# Reshaping an antibody against a DUF4351 protein

The antibody covers a mostly helical surface of a DUF4351 domain-containing protein from Oscillatoriaceae, where hydrophobic side chains lie among charged residues and serines. Every structure and binding outcome here is a prediction, with no experimental measurement behind it.

Target sequence: MPFLSPMEELIQEEAREQGRQEGMVESLLQILQIRFGELPPEVLEAVHGIEEMDILNLLFREAIAIASLAEFQVFLTSVKTSVE

Starting antibody Fv: VH: EVQLQESGPSLVKPSQTLSLTCSVTGDSSSSLALSWIRKFPGNKLEYMGYILGPADTDYHPSLKSRISITRDTSKNQHYLQLSSVTTEDTATYYCANYHSGYWGEGTLVTVSA VL: DIVLTQSPATLSVTPGDSVSLSCRASQSIYNILHWYQQKSHESPRLLIKYFNVLQSGIPSRFSGSGSGTDFTLSINSVETEDFGMYFCQQSASSPYTFGGGTKLEIK

Computed backbone of the complex, before any changes:
């Protein structure tokens, strides 16, 4: 492996992290769509706006277990409020 | 109206395996998510673990080597197994719906020689 | 493990008083904090989910507030049926944990 400068290593790490975040968002939306059908645009926008992997992991766990889309939206609102 | 009921022996000897059943009855919108919680003498609550979906489990680290949470969807039952019990495992054991937060009535299990 | 510290341990009040119960988390729990009531010889009852969402069937005199690591359960005009134990619980990070509880008792 050729040498990478510290800046080049940082850029590669950021690209990998963005790819993991995008993959998690896609997986989360697929689960929600399988379980609940067509999603409201506000849910799509809220989920796409989440960059933190810890929050995405929490949403993913809830998407598997949650009883309704309405309850997922309440959870989503509460989590997003915590970071504002 | 959904109800949760714990059942199993009320007395278990040290070194044995504690086995409890949680039965779900009533109008079941089938919950795929169930938790086990215990309350020690002195009102301390411990979240033992949960099962989400078909077999996605998470266990309290202090119990991980001794605990098993499983389910049988055809019987609407969930199971807790805790091996190698000691007197410190004496507690009231509850099952609870992971999301709705409805708890069963609880069952006291005493571990005594 | 995330430690939830509840205070006070005991709160003695007269029916009609308004009270606040505290729960502090040792780290951020993303507002994924729940409040339970447990009366003697009963199972816990969920009062508040996600720090401020009042559950169906729970009287409106109960409310939740806070953010970050500091959360409060408020009871406006305590009724005799409200005496008992109150626990907070987090489900943001495994292992999920409970606070040590606050006993609400008649003065």

Numbering runs sequentially along each chain rather than following an antibody scheme. At the start, the heavy chain rests on target A65 and I66. The light chain covers target I55, L58 and the helix from V74 to S82, and makes polar contacts with target R61 and E71. Each mutant is built from, and compared with, the best design so far, called the incumbent.

## 1. Light-chain I32→V

With I32→V in CDR-L1, computed binding goes up, and the mutant becomes the incumbent. Isoleucine touches target L58, F75 and V79. Valine, one carbon smaller, keeps only F75, and light-chain Y50 loses target V74. These reduced contacts do not explain the gain.

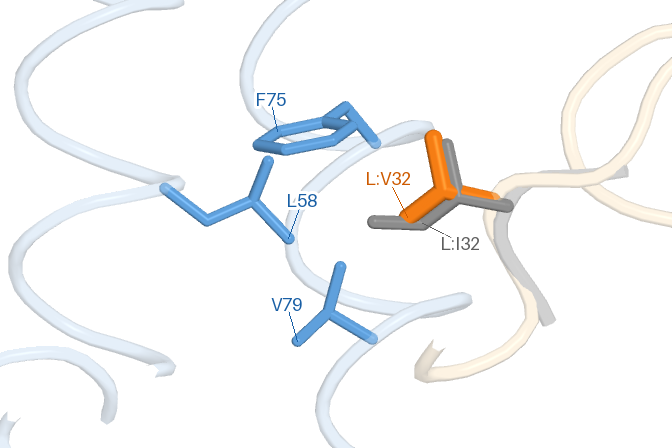
Light-chain I32→V, with the old side chain in gray, the new one in orange, and target L58, F75 and V79 in blue. The close-ups each come from a single predicted structure, whose polar contacts are dashed; the text follows the consensus of the predictions, so the two can differ.

## 2. Heavy-chain Y98→R and light-chain A92→F

Combining Y98→R in CDR-H3 with A92→F in CDR-L3 gives a far poorer predicted binder. The incumbent's tyrosine hydrogen-bonds to target E62 and rests on A65, while its alanine grazes target L58 and R61. The mutant cannot be placed reliably on the target. Losing the tyrosine or crowding the alanine's site could each be responsible.

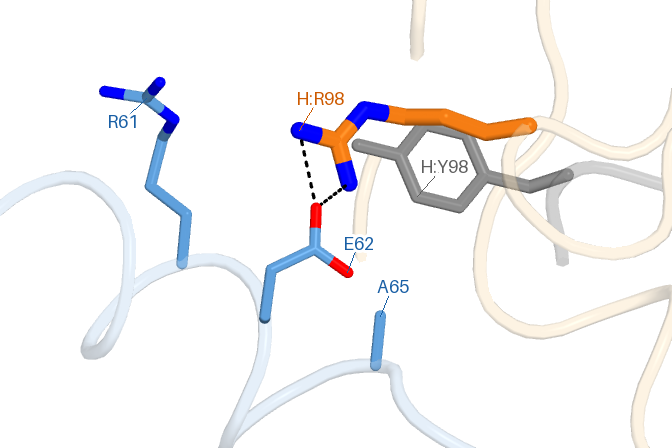
Heavy-chain Y98→R beside target R61, E62 and A65.

## 3. Light-chain N31→L and Y50→S

N31→L in CDR-L1 and Y50→S in CDR-L2 are together expected to reduce affinity greatly. Asparagine hydrogen-bonds to the backbone of target S78 and touches S82, while tyrosine lies against target F75 and S78. Leucine's side chain cannot form that bond, and serine has no ring. Either loss may matter, though the new arrangement is uncertain.

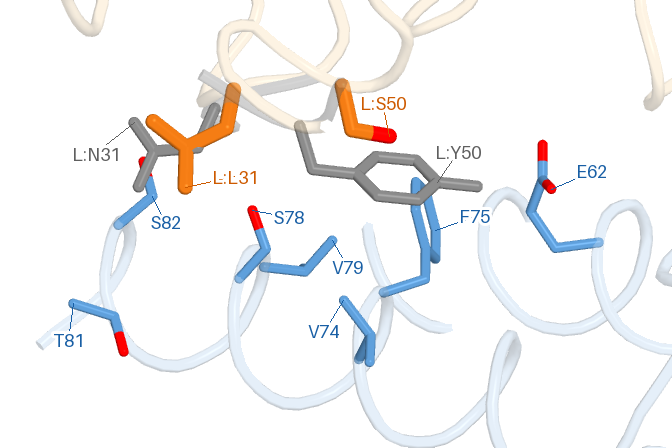
Light-chain N31→L and Y50→S near target F75, S78 and S82.

## 4. Heavy-chain H99→F

Computed binding goes down sharply with H99→F in CDR-H3. Histidine sits against target A65 and I66 and hydrogen-bonds to their backbone. No dependable model of the mutant complex emerges, but phenylalanine is larger and lacks the ring nitrogens, suggesting that aromatic character alone is insufficient here.

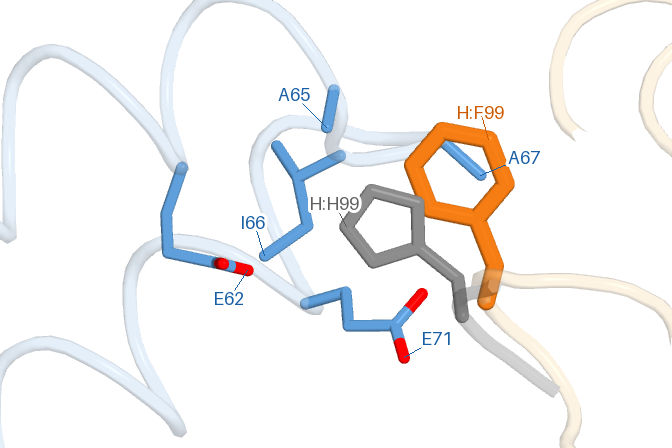
Heavy-chain H99→F with target A65, I66 and A67.

## 5. Light-chain Y30→I

The CDR-L1 mutant Y30→I is a much poorer predicted binder. In the incumbent, tyrosine spans target D54, I55 and V83. A shorter, branched side chain may be unable to bridge these residues, although the prediction leaves isoleucine's contacts unresolved.

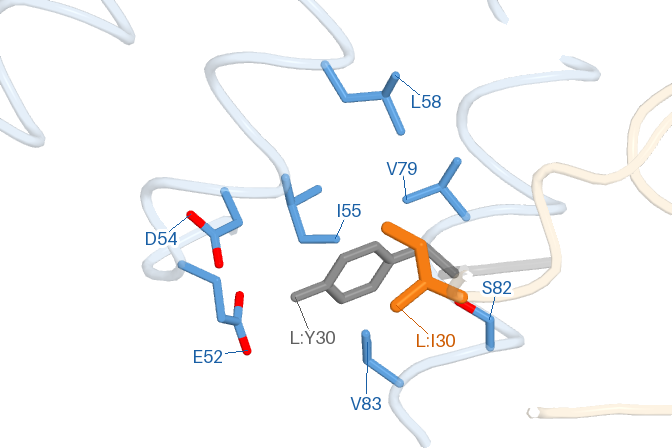
Light-chain Y30→I among target D54, I55, L58 and V83.

## 6. Heavy-chain L52→I and light-chain Y96→F

L52→I in CDR-H2 with Y96→F in CDR-L3 is expected to enhance affinity, and both are carried forward. Heavy-chain residue 52 shifts from target A65 to I64. Light-chain residue 96 gives up its hydrogen bond to target R61 but keeps its ring against that arginine. Elsewhere, light-chain Y30 gains a hydrogen bond to target E52. A better hydrophobic fit may contribute, but neither substitution can be credited alone.

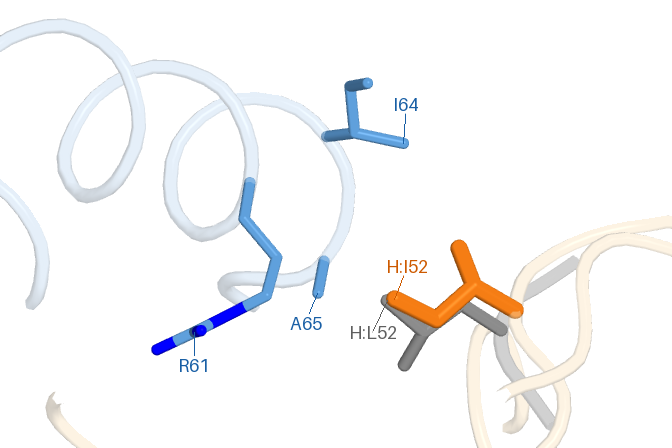
Heavy-chain L52→I next to target R61, I64 and A65.

## 7. Light-chain N31→S and Y50→H

With N31→S and Y50→H, computed binding goes down steeply. Serine hydrogen-bonds to target S78, but asparagine's bond to the backbone and its S82 contact are gone. Histidine keeps target F75 and loses S78.

The changes spread: heavy-chain Y98 loses its bond to target E62, and light-chain Y30 trades target E52 and L58 for D54, while light-chain V32 picks up L58. The smaller side chains may seat the antibody less favorably.

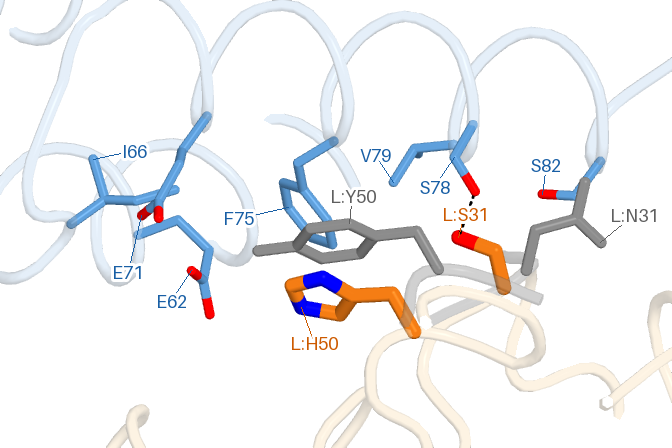
Light-chain N31→S and Y50→H with target F75, S78 and S82.

## 8. Light-chain A92→G

A92→G in CDR-L3 leaves computed binding about the same, so the incumbent stays. Alanine and glycine both only brush target L58 and R61, which suggests that the methyl group contributes little.

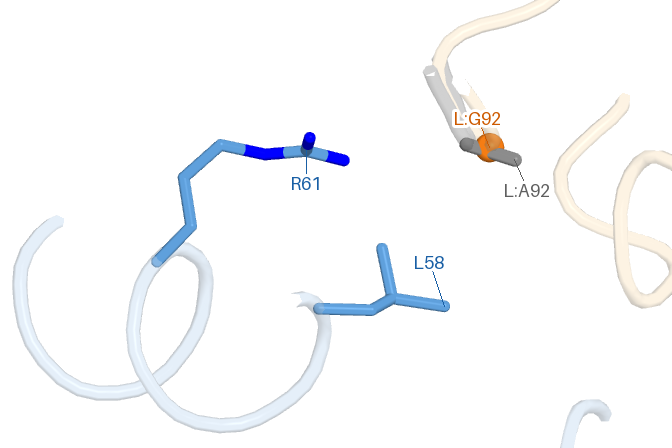
Light-chain A92→G beside target L58 and R61.

## 9. Heavy-chain S30→P and light-chain F51→A

S30→P in CDR-H1 plus F51→A in CDR-L2 makes a far poorer predicted binder. The serine has no consistent target contact, the phenylalanine only skims target S78, and the mutant's placement is uncertain, so contacts offer no explanation. Proline's rigidity or the loss of a large ring might disturb the antibody's own loops.

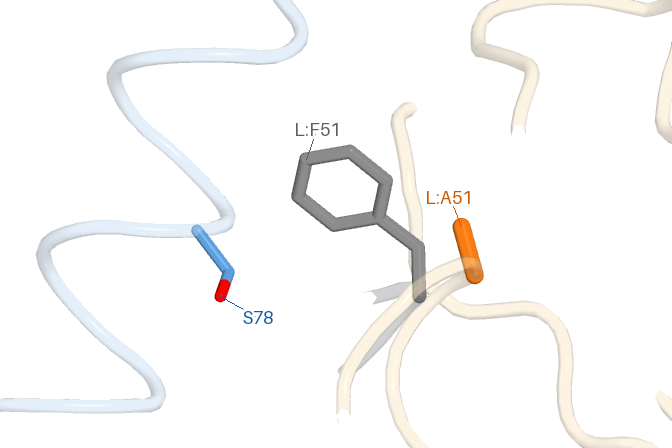
Light-chain F51→A near target S78.

## 10. Heavy-chain H99→M and light-chain Y50→I

Pairing H99→M with Y50→I is expected to reduce affinity. Methionine touches target E62, abandoning histidine's bond to the A65 backbone and its contact with I66. Isoleucine retains target F75 but not S78. Light-chain V32 gains target L58, yet light-chain K49 loses its salt bridge to target E71, and light-chain V53 leaves target V74. The new packing apparently fails to repay these losses.

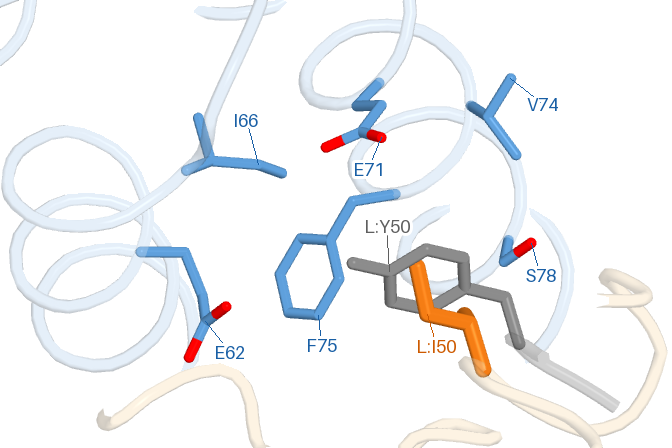
Light-chain Y50→I with target E71, V74, F75 and S78.

## 11. Heavy-chain D56→I and light-chain A92→G

Computed binding holds roughly steady with D56→I in CDR-H2 and A92→G, and neither is kept. Isoleucine reaches target I64, where aspartate had no lasting contact, and glycine grazes only target L58. Meanwhile, heavy-chain H99 loses its hydrogen bond to target A65, as does light-chain Y30 to target E52. Gains and losses may cancel.

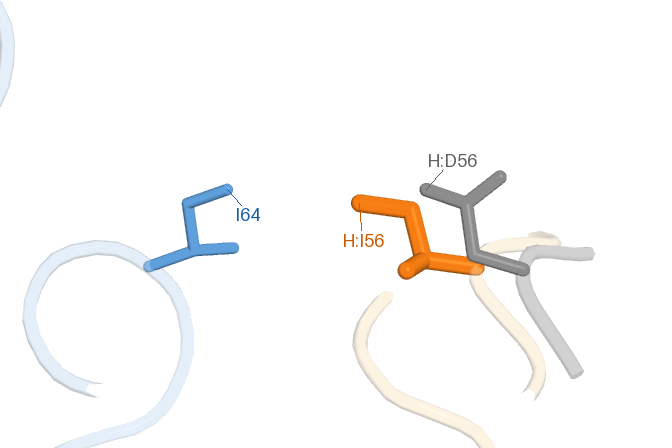
Heavy-chain D56→I next to target I64.

## 12. Light-chain Y30→W and N31→L

The neighboring CDR-L1 substitutions Y30→W and N31→L yield a much poorer predicted binder. Tyrosine hydrogen-bonds to target E52 and lies across I55, L58 and V83, while asparagine holds the target S78 backbone. The mutant lacks both the hydroxyl and the amide, and its binding geometry is unresolved. Tryptophan's effect cannot be separated from leucine's.

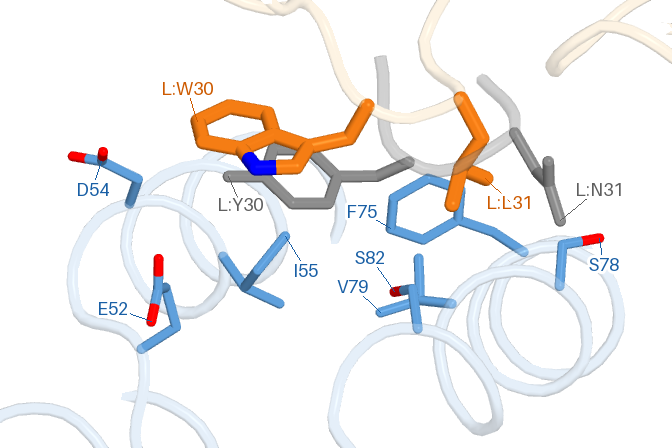
Light-chain Y30→W and N31→L among target E52, I55, S78 and S82.

## 13. Light-chain N31→L and N52→H

When N31→L is joined by N52→H in CDR-L2, computed binding goes far down. Light-chain N52 only just reaches target S78, whereas N31 bonds to its backbone. No trustworthy structure shows the new contacts, but the recurrence of N31→L in poorly faring mutants makes it the likelier cause.

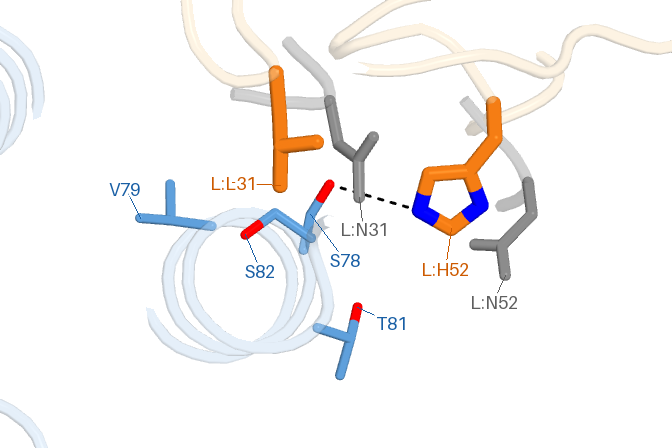
Light-chain N31→L and N52→H beside target S78, T81 and S82.

## 14. Light-chain Y30→R and F96→L

Y30→R with F96→L is expected to reduce affinity substantially. Arginine forms salt bridges with target E52 and D54 and keeps I55, but loses L58 and V83. Leucine fails to maintain phenylalanine's contact with target R61, and heavy-chain H99 loses its bond to the target A65 backbone. The new charge pairs seem unable to compensate for what the aromatic rings supply.

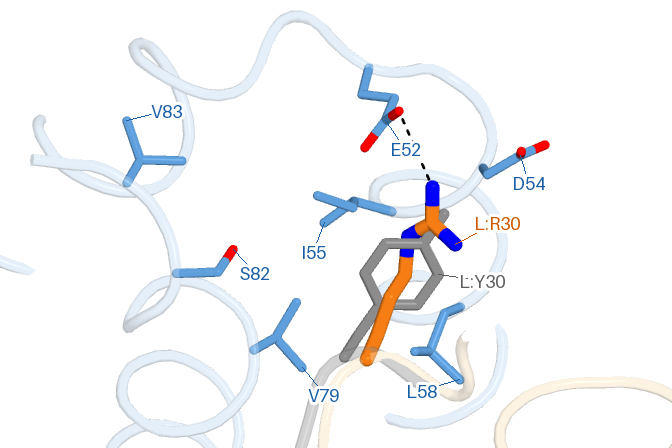
Light-chain Y30→R with target E52, D54, I55 and L58.

## 15. Light-chain F51→Y

The CDR-L2 mutant F51→Y is about as good a predicted binder as the incumbent, which is retained. Tyrosine settles against target S78, which phenylalanine only skims. Either ring seems acceptable, and the closer contact brings no evident benefit.

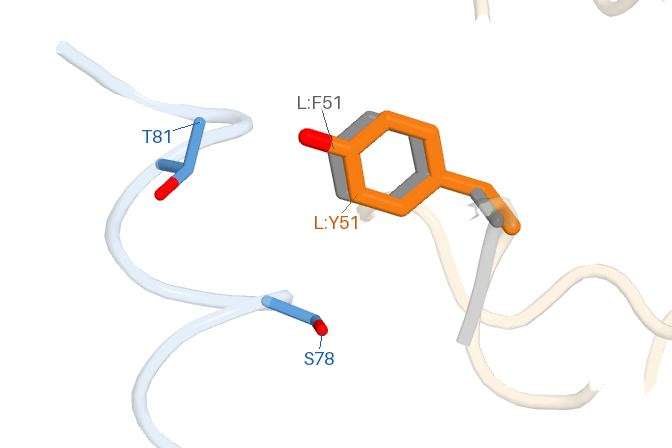
Light-chain F51→Y near target S78 and T81.

## 16. Heavy-chain H99→Y and light-chain A92→D

Computed binding goes down markedly with H99→Y and A92→D. Histidine bonds to the target A65 backbone and touches I66, while alanine lightly contacts target L58 and R61. The new complex is too uncertain to read. Aspartate may share the blame, but the phenylalanine and methionine mutants also suggest that histidine's compact, polar ring is hard to replace.

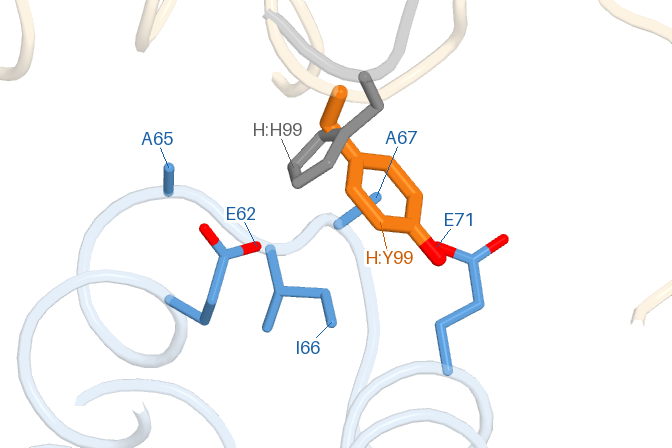
Heavy-chain H99→Y beside target E62, A65 and I66.

## 17. Light-chain S91→Q and S94→D

S91→Q and S94→D, both in CDR-L3, produce a better predicted binder, which becomes the incumbent. Residue 91 keeps its backbone hydrogen bond to target R61. Residue 94, previously without a stable partner, now forms a salt bridge with that arginine, and the backbone of light-chain A92 bonds to it too. Adding an opposite charge while preserving the aromatic contact plausibly explains the gain, although glutamine's share is unknown.

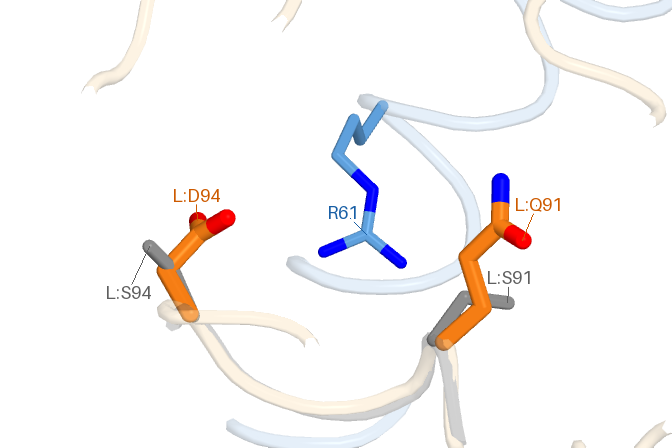
Light-chain S91→Q and S94→D with target R61.

## 18. Light-chain N31→L

On its own, N31→L is expected to reduce affinity severely. Leucine touches target S78, T81 and S82 but cannot make asparagine's bond to the S78 backbone. Light-chain Y30 loses its bond to target E52, and light-chain V53 loses target V74. Added packing, by heavy-chain I52 on target R61 and light-chain Y30 on target S82 and V83, does not rescue the mutant. The backbone bond probably helps position CDR-L1.

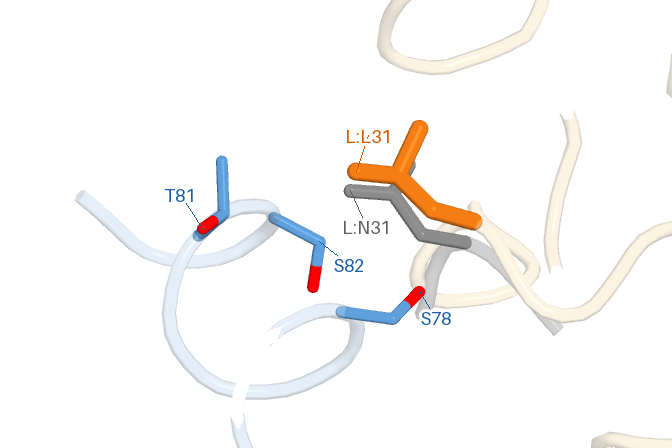
Light-chain N31→L alongside target S78, T81 and S82.

## The resulting design

Mutant 17 is the overall best and a far better predicted binder than the start, though its interface is modelled with only moderate confidence. It carries heavy-chain L52→I and light-chain I32→V, S91→Q, S94→D and Y96→F.

Final sequence: VH: EVQLQESGPSLVKPSQTLSLTCSVTGDSSSSLALSWIRKFPGNKLEYMGYIIGPADTDYHPSLKSRISITRDTSKNQHYLQLSSVTTEDTATYYCANYHSGYWGEGTLVTVSA VL: DIVLTQSPATLSVTPGDSVSLSCRASQSIYNVLHWYQQKSHESPRLLIKYFNVLQSGIPSRFSGSGSGTDFTLSINSVETEDFGMYFCQQQASDPFTFGGGTKLEIK

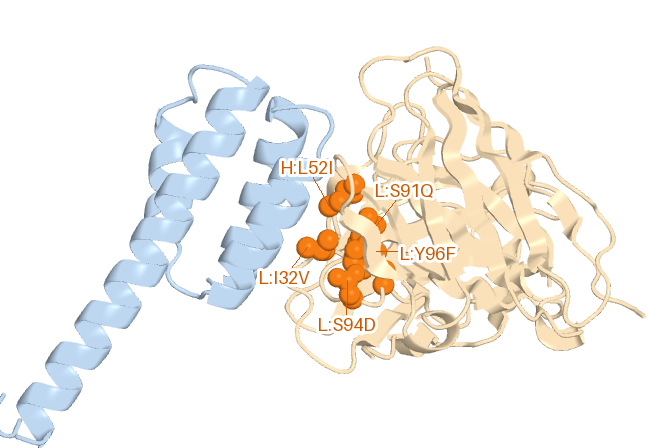
The whole final complex, with the target in pale blue, the antibody in pale orange, and side chains that differ from the start as orange spheres.

## What this target wants

The predictions favor compact polar side chains that hydrogen-bond to the target's backbone: heavy-chain H99 at target A65 and light-chain N31 at target S78. They also favor tyrosine at light-chain position 30, covering target I55 and L58 while bonding to E52. Single substitutions support each of these choices.

The evidence from paired substitutions is less direct. It favors tyrosines at heavy-chain 98, against target E62 and A65, and at light-chain 50, against target F75 and S78. Around target R61, the preferred arrangement combines light-chain F96's ring, D94's negative charge and the CDR-L3 backbone. Modest aliphatic residues suit heavy-chain 52 and light-chain 32, and the untested light-chain framework residue K49 pairs with target E71.

The predictions argue against exchanging the backbone-binding residues for hydrophobic or bulkier ones, and against removing interface rings, even when the replacement offers extra packing or salt bridges.